Biochemist: The target is a bacterial HNH endonuclease, or possibly one domain of it: MTIKTSEARQMLTSYRGWSCESLKAETYRLAVAIEKRERVGGVIDLRMSMQHHLAVVALLECGKGLGETAKEDARRSLSIDHHMSEAGRYERLSLGMAAKGDEVMA

The starting minibinder is: MSKEERKLEESVEELKEAYELVKKDIEIDDERELARRAVRVFYSSGLSSPDLSEEAYEELLKGGKSFKDAVDLFRKKYPEEEQ

Structure prediction before any mutation:
């Protein structure tokens, strides 16, 4: 097991190498998968939620400077900050779940 | 077409894409539920306005509105810019 860079940072680095078109498709794919799991009452996939936020960050970075107004640019920056924060939160929750993943119930 | 109109039309096209993806992938019989889920997908994708409230949007959809009517209410209630 390698513990060097957080998994969230590794995923984000990977997504930053994707085309903007692929990132758009990926964000929708993950969002739909999350909705599908929620509809059938499945357990929240914390890792998938983290992954979705990181894909959104990379996608928002692709859109930077594309003819936006100052208001739109500020909104993009705030959204990036929000999604980065959420990805970190889900990563920490996922690691906590993994650390307590041993079956302790009889 | 102004920048504002182009951006809005791009947002509508993204919402339509979300609608088709949800329709394809999730078995939902109720058109209002389908539209609601599509808006949630669009909103969570980071391409929507950050001011759109899921609760407010769900209330609009509960009124028996079509997907087109939901898009029109979206434009009216949460404009992306001042003209």
């Amino acid at each position: 097991m390698t513990i060097k860079t957080s998994e969230a940072r590794q995923m984000l680095t990977s997504y930053r190498g994707w085309s903007c078109e692929s990132l758009k498709a990926e964000t929708y794919r993950l969002a739909v998968a999350i909705e599908k799991r929620e509809r059938v009452g499945g357990v929240i996939d914390l890792r998938m939620s983290m992954q979705h936020h990181l894909a959104v960050v990379a996608l928002l970075e692709c859109g930077k400077g594309l003819g936006e107004t100052a208001k739109e640019d500020a909104r993009r920056s705030l959204s990036i900050d929000h999604h980065m924060s959420e990805a970190g939160r889900y990563e920490r929750l996922s690691l906590g779940m993994a650390a307590k993943g041993d079956e302790v119930m009889a | 077409m102004s920048k504002e109109e182009r951006k809005l039309e791009e947002s509508v096209e993204e919402l339509k894409e979300a609608y088709e993806l949800v329709k394809k992938d999730i078995e939902i019989d109720d058109e209002r539920e389908l539209a609601r889920r599509a808006v949630r997908v669009f909103y969570s994708s980071g391409l929507s306005s950050p001011d759109l409230s899921e609760e407010a949007y769900e209330e609009l959809l509960k009124g028996g509105k079509s997907f087109k009517d939901a898009v029109d209410l979206f434009r009216k209630k949460y404009p992306e810019e001042e003209q």

Where do they meet?

Structural biologist: Mostly along the target helix bearing Lys24, Tyr28, Val32, Glu35 and Arg39. Binder helices 1 and 2 surround target Tyr28, while the loop between them reaches target Arg39. All structures and binding outcomes here are computed, not measured. Each candidate carries swaps in the binder and faces the incumbent, the best design so far.

Biochemist: How does Glu17 to Ala with Ser44 to Glu rank against the starting design?

Structural biologist: Far below it in predicted binding. Glu17 normally forms a salt bridge with target Lys24, which alanine cannot do, and Ser44 only grazes target Ala31, His52, Val56 and His83. The candidate has no reliable placement, and either swap could be responsible.

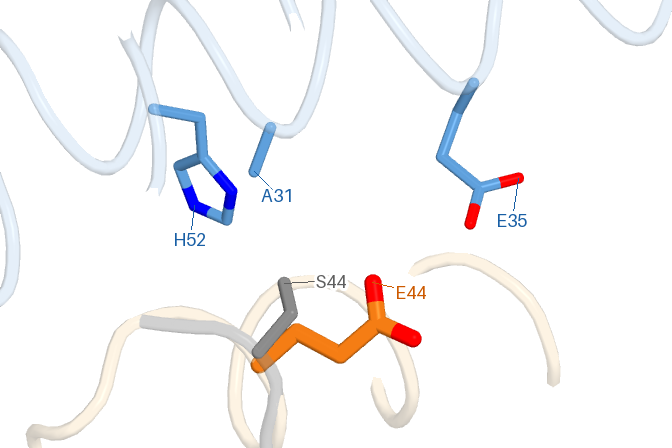
Ser44 to Glu near target Ala31, Glu35 and His52, with the old side chain gray, the new one orange and target residues blue. Throughout, dashed lines are the polar contacts of just the one model drawn; a bond that most other predictions lack is treated as absent in the text.

Biochemist: Do Glu27 to Asp and Glu33 to Asn increase binding, decrease it or leave it unchanged?

Structural biologist: They decrease it sharply, by prediction. Glu27 has a backbone hydrogen bond with target Arg39, which Glu33 just brushes. No dependable complex emerges, and those contacts don't explain why.

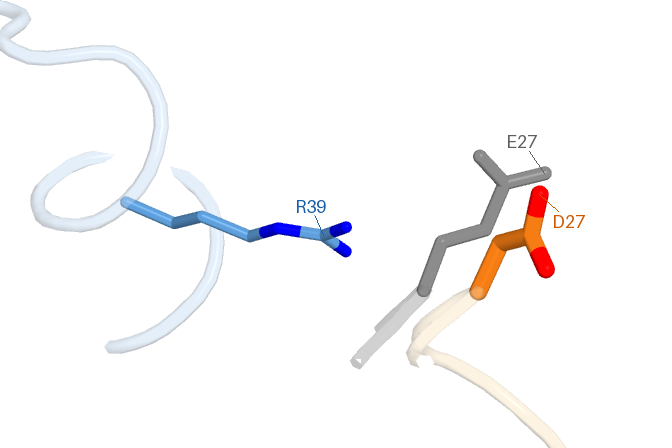
Glu27 to Asp beside target Arg39.

Biochemist: Can Ser44 to Leu out-bind the incumbent?

Structural biologist: No, it is predicted to fall far short, with no trustworthy pose. Serine sits lightly against target Ala31 and His52, so perhaps leucine needs more room than there is.

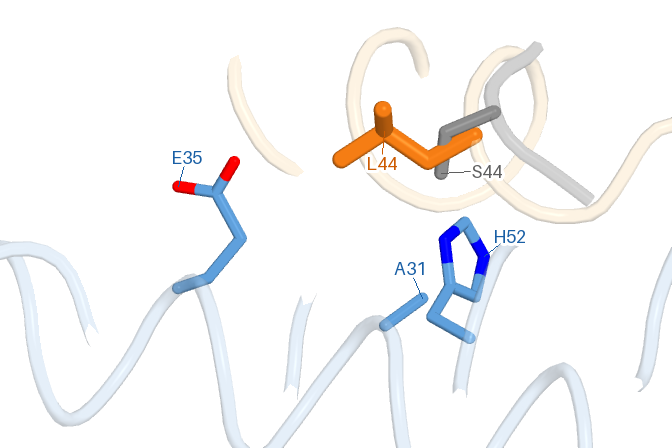
Ser44 to Leu near target Ala31, Glu35 and His52.

Biochemist: Do Glu14 to Ser, Val41 to Leu and Pro50 to Lys make a weaker or stronger partner?

Structural biologist: Much weaker, it appears from the model, which leaves the docking uncertain. In the incumbent, Glu14 engages target Lys24 and Tyr28, Val41 nestles against target Tyr28, Ala31 and Val32, and Pro50 meets target Arg75. With all these altered, I can't assign blame.

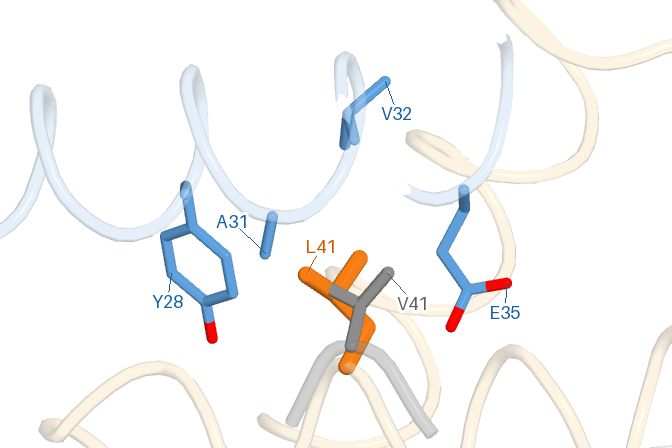
Val41 to Leu among target Tyr28, Ala31, Val32 and Glu35.

Biochemist: Weaker or stronger with Ser44 to Gly?

Structural biologist: Far weaker in the prediction, again without a credible pose. So bulk cannot be the whole story at 44. Glycine may loosen helix 2, or serine's hydroxyl may matter, though its faint contacts don't settle that.

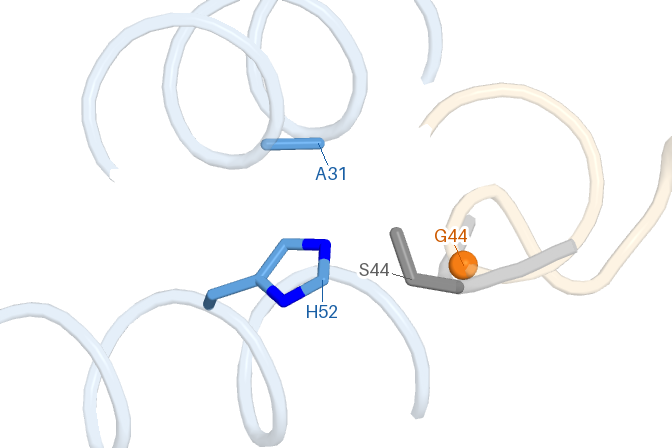
Ser44 to Gly near target Ala31 and His52.

Biochemist: Up, down or flat for Ala18 to Leu with Glu27 to Asp?

Structural biologist: Predicted binding goes well down, and the placement is unresolved. Ala18 lies against target Tyr28, where leucine might crowd the ring. But Asp27, at the position that bonds to target Arg39, also featured in an earlier loss.

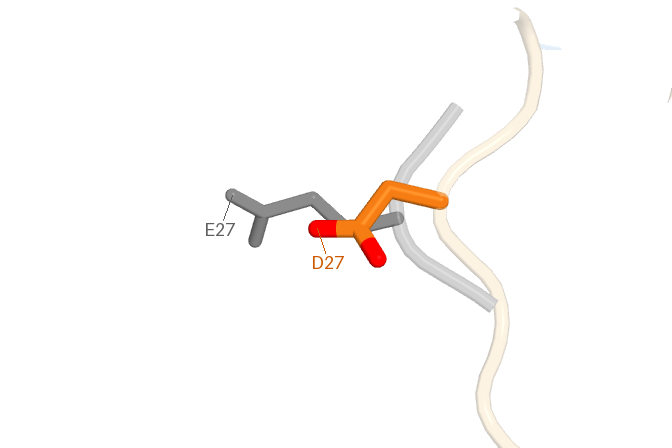
Glu27 to Asp, with no target residue close enough to be drawn.

Biochemist: Where do Asp25 to Gln, Glu33 to Gln and Arg40 to Leu rank together?

Structural biologist: Far below the incumbent, as computed, with no convincing complex. Asp25 touches target Val32, and Glu33 skims target Arg39. Arg40 forms salt bridges with target Glu35 and Glu38, which leucine cannot, making that swap a suspect.

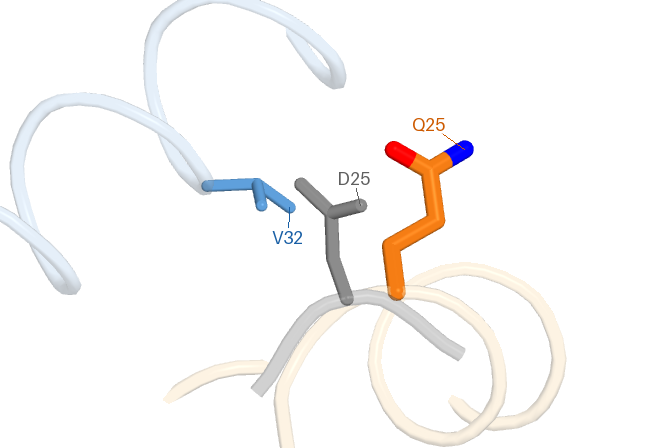
Asp25 to Gln beside target Val32.

Biochemist: How would you classify the effect of Arg40 to Glu?

Structural biologist: A large predicted decrease, with no settled pose. The swap puts a negative charge where arginine paired with target Glu35 and Glu38, probably turning attraction into repulsion.

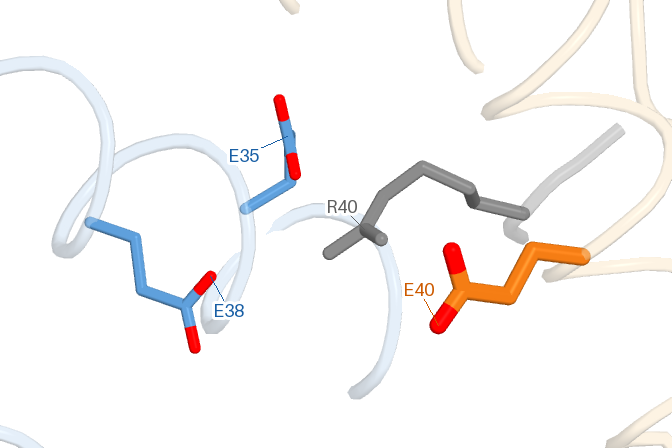
Arg40 to Glu beside target Glu35 and Glu38.

Biochemist: Can Glu14 to Tyr beat the incumbent?

Structural biologist: Yes, it is predicted to, and it becomes the incumbent. Tyrosine gives up the salt bridge to target Lys24 and a hydrogen bond to target Tyr28, but still rests on Lys24 and keeps the backbone bond with Tyr28. Its ring may suit lysine's greasy stem. Elsewhere, binder Lys3 reaches target Glu68, and binder Asp51 pairs with target Arg75.

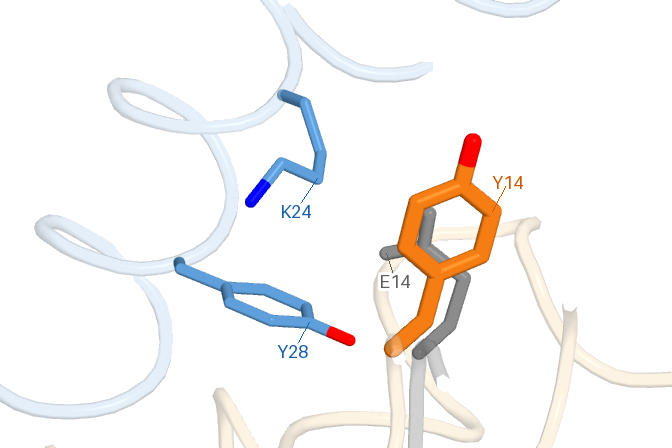
Glu14 to Tyr beside target Lys24 and Tyr28.

Biochemist: Is the partner weaker or stronger after adding Asp51 to Phe and Glu81 to Asp?

Structural biologist: Stronger, the prediction suggests, so both carry forward. Position 51 trades its salt bridge with target Arg75 for phenylalanine lying against target Glu72. Position 81, formerly just brushing target Lys71, makes a backbone hydrogen bond with Arg75. Either might outweigh the costs: binder Lys3 and Pro50 lose contacts, and binder Glu82 approaches the like-charged Glu72.

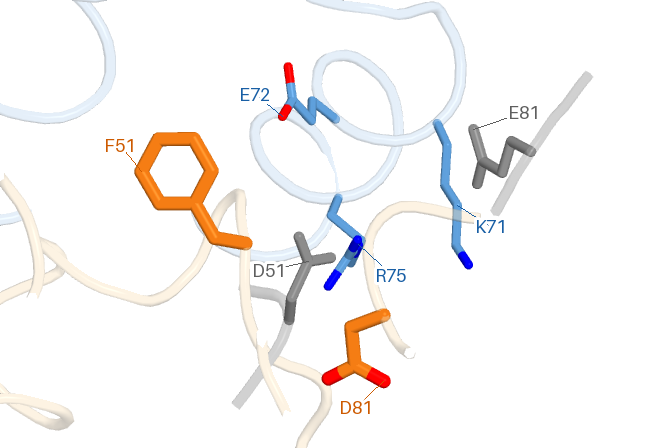
Asp51 to Phe and Glu81 to Asp near target Lys71, Glu72 and Arg75, with the old binder laid onto the new pose.

Biochemist: Tyr14 to Ile with Arg40 to Lys: weaker or stronger?

Structural biologist: Much weaker, as modelled, and not reliably docked. Isoleucine removes the ring on target Lys24. Lysine keeps the charge facing target Glu35 and Glu38 but lacks arginine's broad hydrogen-bonding head. Either could matter.

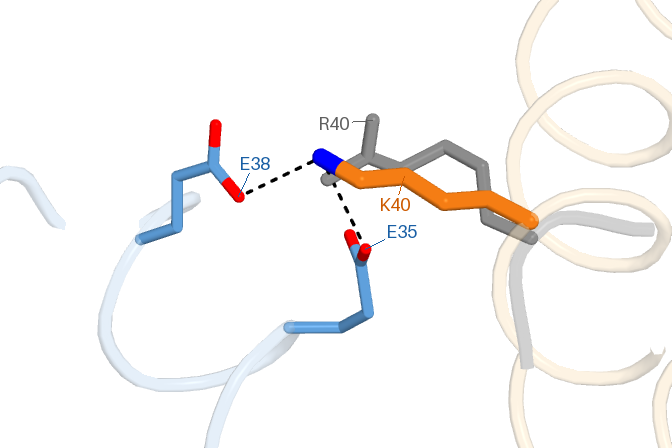
Arg40 to Lys beside target Glu35 and Glu38.

Biochemist: Which way does binding move with Ala18 to Ile and Leu47 to Met?

Structural biologist: Steeply down, by prediction. Ile18 still touches target Tyr28, while Met47 keeps leucine's contacts with target Lys24 and Leu59 but loses Tyr28. Binder Leu21 and Asp25 gain hydrogen bonds with Tyr28 as Tyr14 loses its own, and binder contacts with target Val32 and Glu35 loosen. I infer that helix 1 sits differently.

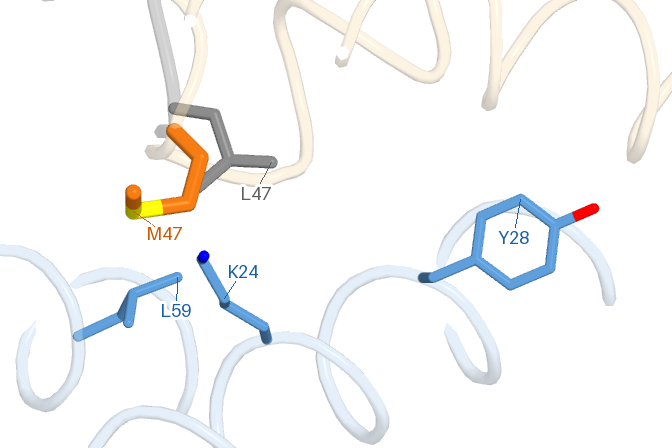
Leu47 to Met near target Lys24, Tyr28 and Leu59.

Biochemist: How does Val41 to Phe rank?

Structural biologist: Far below the incumbent in predicted binding, with no believable pose. Valine fits against target Tyr28, Ala31 and Val32, and phenylalanine probably overfills that space. The earlier loss involving Leu41 is consistent with that.

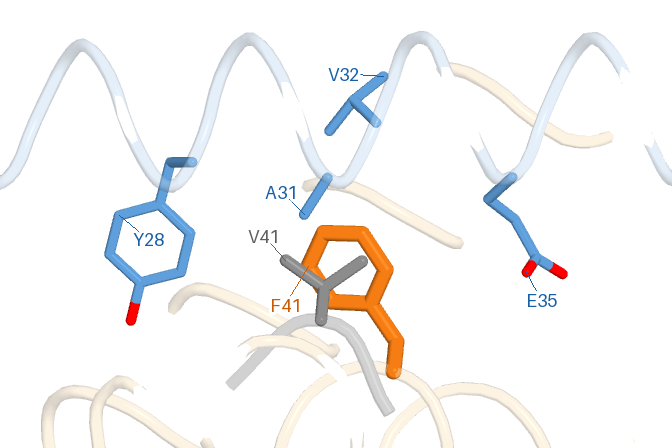
Val41 to Phe among target Tyr28, Ala31, Val32 and Glu35.

Biochemist: Is binding increased, decreased or unchanged with Ser45 to Ile and Glu82 to Pro?

Structural biologist: Greatly decreased, in the prediction. Ile45 adds target Thr27 to serine's contact with target Tyr28, and Pro82 removes the like-charge approach to target Glu72. Binder Ala18 loses Tyr28, hinting at a shifted fit, but the contacts hardly explain so large a drop.

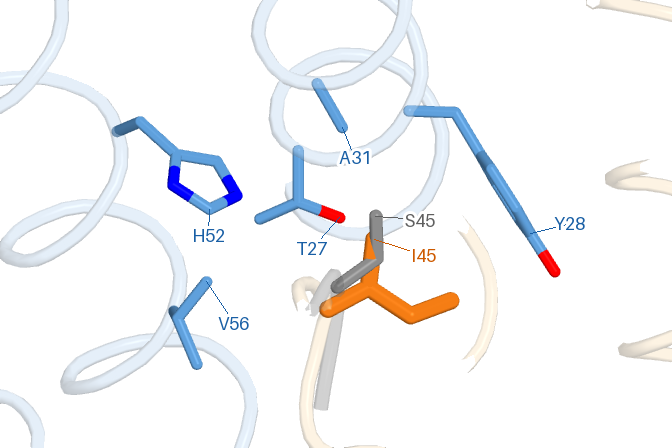
Ser45 to Ile among target Thr27, Tyr28, Ala31, His52 and Val56.

Biochemist: Can Glu17 to Leu, Leu47 to Gln and Ser48 to Gly together out-bind the incumbent?

Structural biologist: Yes, they are expected to, and all three stay. Leu17 gives target Tyr28 a nonpolar neighbor in place of an acid. Gln47 keeps Tyr28 but releases target Lys24 and Leu59, and position 48 has no lasting contact either way. Binder Ser45 gains a hydrogen bond to target His52, and like-charge approaches to target Arg39 and Glu72 disappear. No single swap can take the credit.

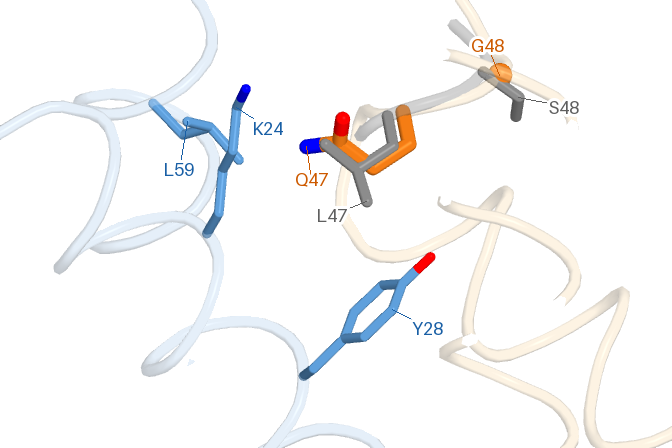
Leu47 to Gln and Ser48 to Gly near target Lys24, Tyr28 and Leu59.

Biochemist: Do Arg40 to Lys and Ser44 to Leu give a weaker or stronger partner?

Structural biologist: Much weaker, it appears from the prediction. Lys40 preserves the salt bridges with target Glu35 and Glu38, and Leu44, like serine, only skims the target. However, binder Ser45 loses its hydrogen bond to the target Thr27 backbone, and binder Arg37 leaves target Arg39. Leu44 has already lost alone, so lysine may not be responsible.

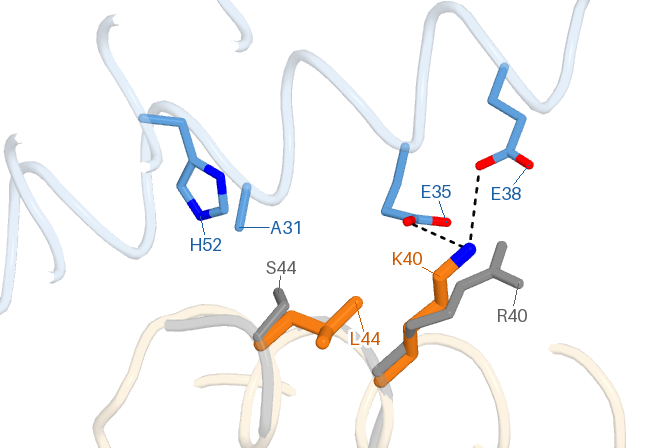
Arg40 to Lys and Ser44 to Leu near target Ala31, Glu35, Glu38 and His52.

Biochemist: Weaker or stronger with Ile26 to Met and Ser45 to Thr?

Structural biologist: Far weaker, as computed. Met26 keeps target Glu35, Lys36 and Arg39 but loses Val32. Thr45 retains target Tyr28, yet lacks serine's hydrogen bonds to target Thr27 and His52. Binder Gln47, Ser49 and Pro50 also shed contacts. Branching at 45 may fit poorly, though neither isoleucine nor threonine appears alone.

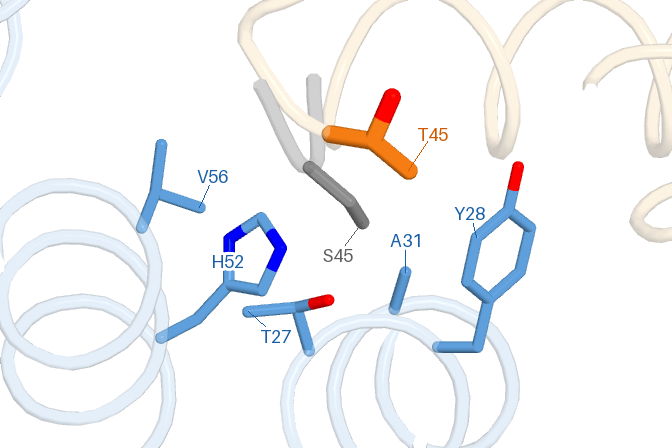
Ser45 to Thr among target Thr27, Tyr28, Ala31, His52 and Val56.

Biochemist: Up, down or flat for Ser44 to Leu alone on this incumbent?

Structural biologist: Far down in predicted binding. Where serine made only glancing contact, Leu44 gains a backbone hydrogen bond with target His52, but binder Ser45 loses its bond to that histidine. Position 44 may help set how its neighbor meets the target.

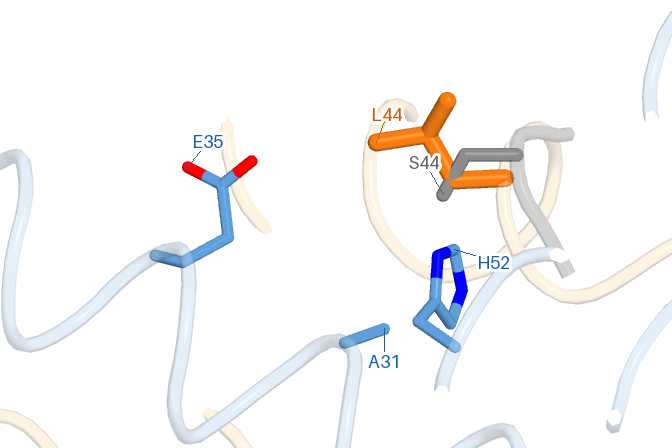
Ser44 to Leu near target Ala31, Glu35 and His52.

Biochemist: Which design comes out best?

Structural biologist: The one carrying Tyr14, Leu17, Gln47, Gly48, Phe51 and Asp81. It is predicted to bind far better than the start, with a confidently modelled interface: MSKEERKLEESVEYLKLAYELVKKDIEIDDERELARRAVRVFYSSGQGSPFLSEEAYEELLKGGKSFKDAVDLFRKKYPEDEQ

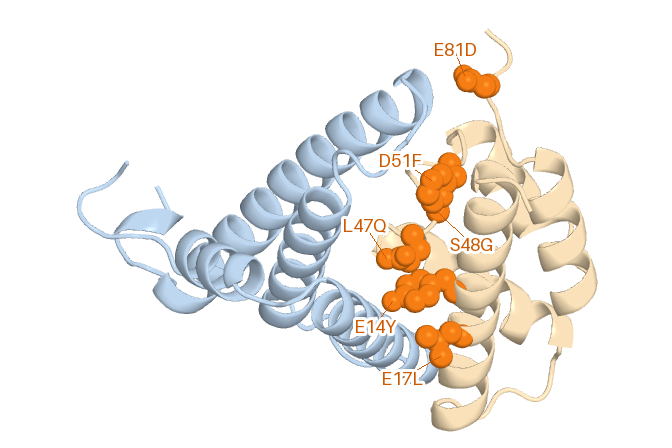
The whole final complex, target pale blue and binder pale orange, with side chains that differ from the start as orange spheres.

Biochemist: So what does this target want from a binder?

Structural biologist: The predictions favor a close, largely nonpolar surround for target Tyr28, from binder Leu17, Ala18, Leu21 and Val41, with aromatic Tyr14 against target Lys24. They favor positive charge at binder 37 and 40, facing target Glu35 and Glu38, and Ile26 covering target Val32. Small, polar serine suits binder 44 and 45, the latter bonding to target Thr27 and His52. At the edge, binder Phe51 and Lys7 meet target Glu72, and binder Glu80 pairs with target Arg75.

The clearest things to avoid in the binder are an acid at 40, a bulky ring at 41, and leucine or glycine at 44. Larger residues at 18 and 45, and aspartate at 27, also look unfavorable, though that evidence comes only from combined swaps.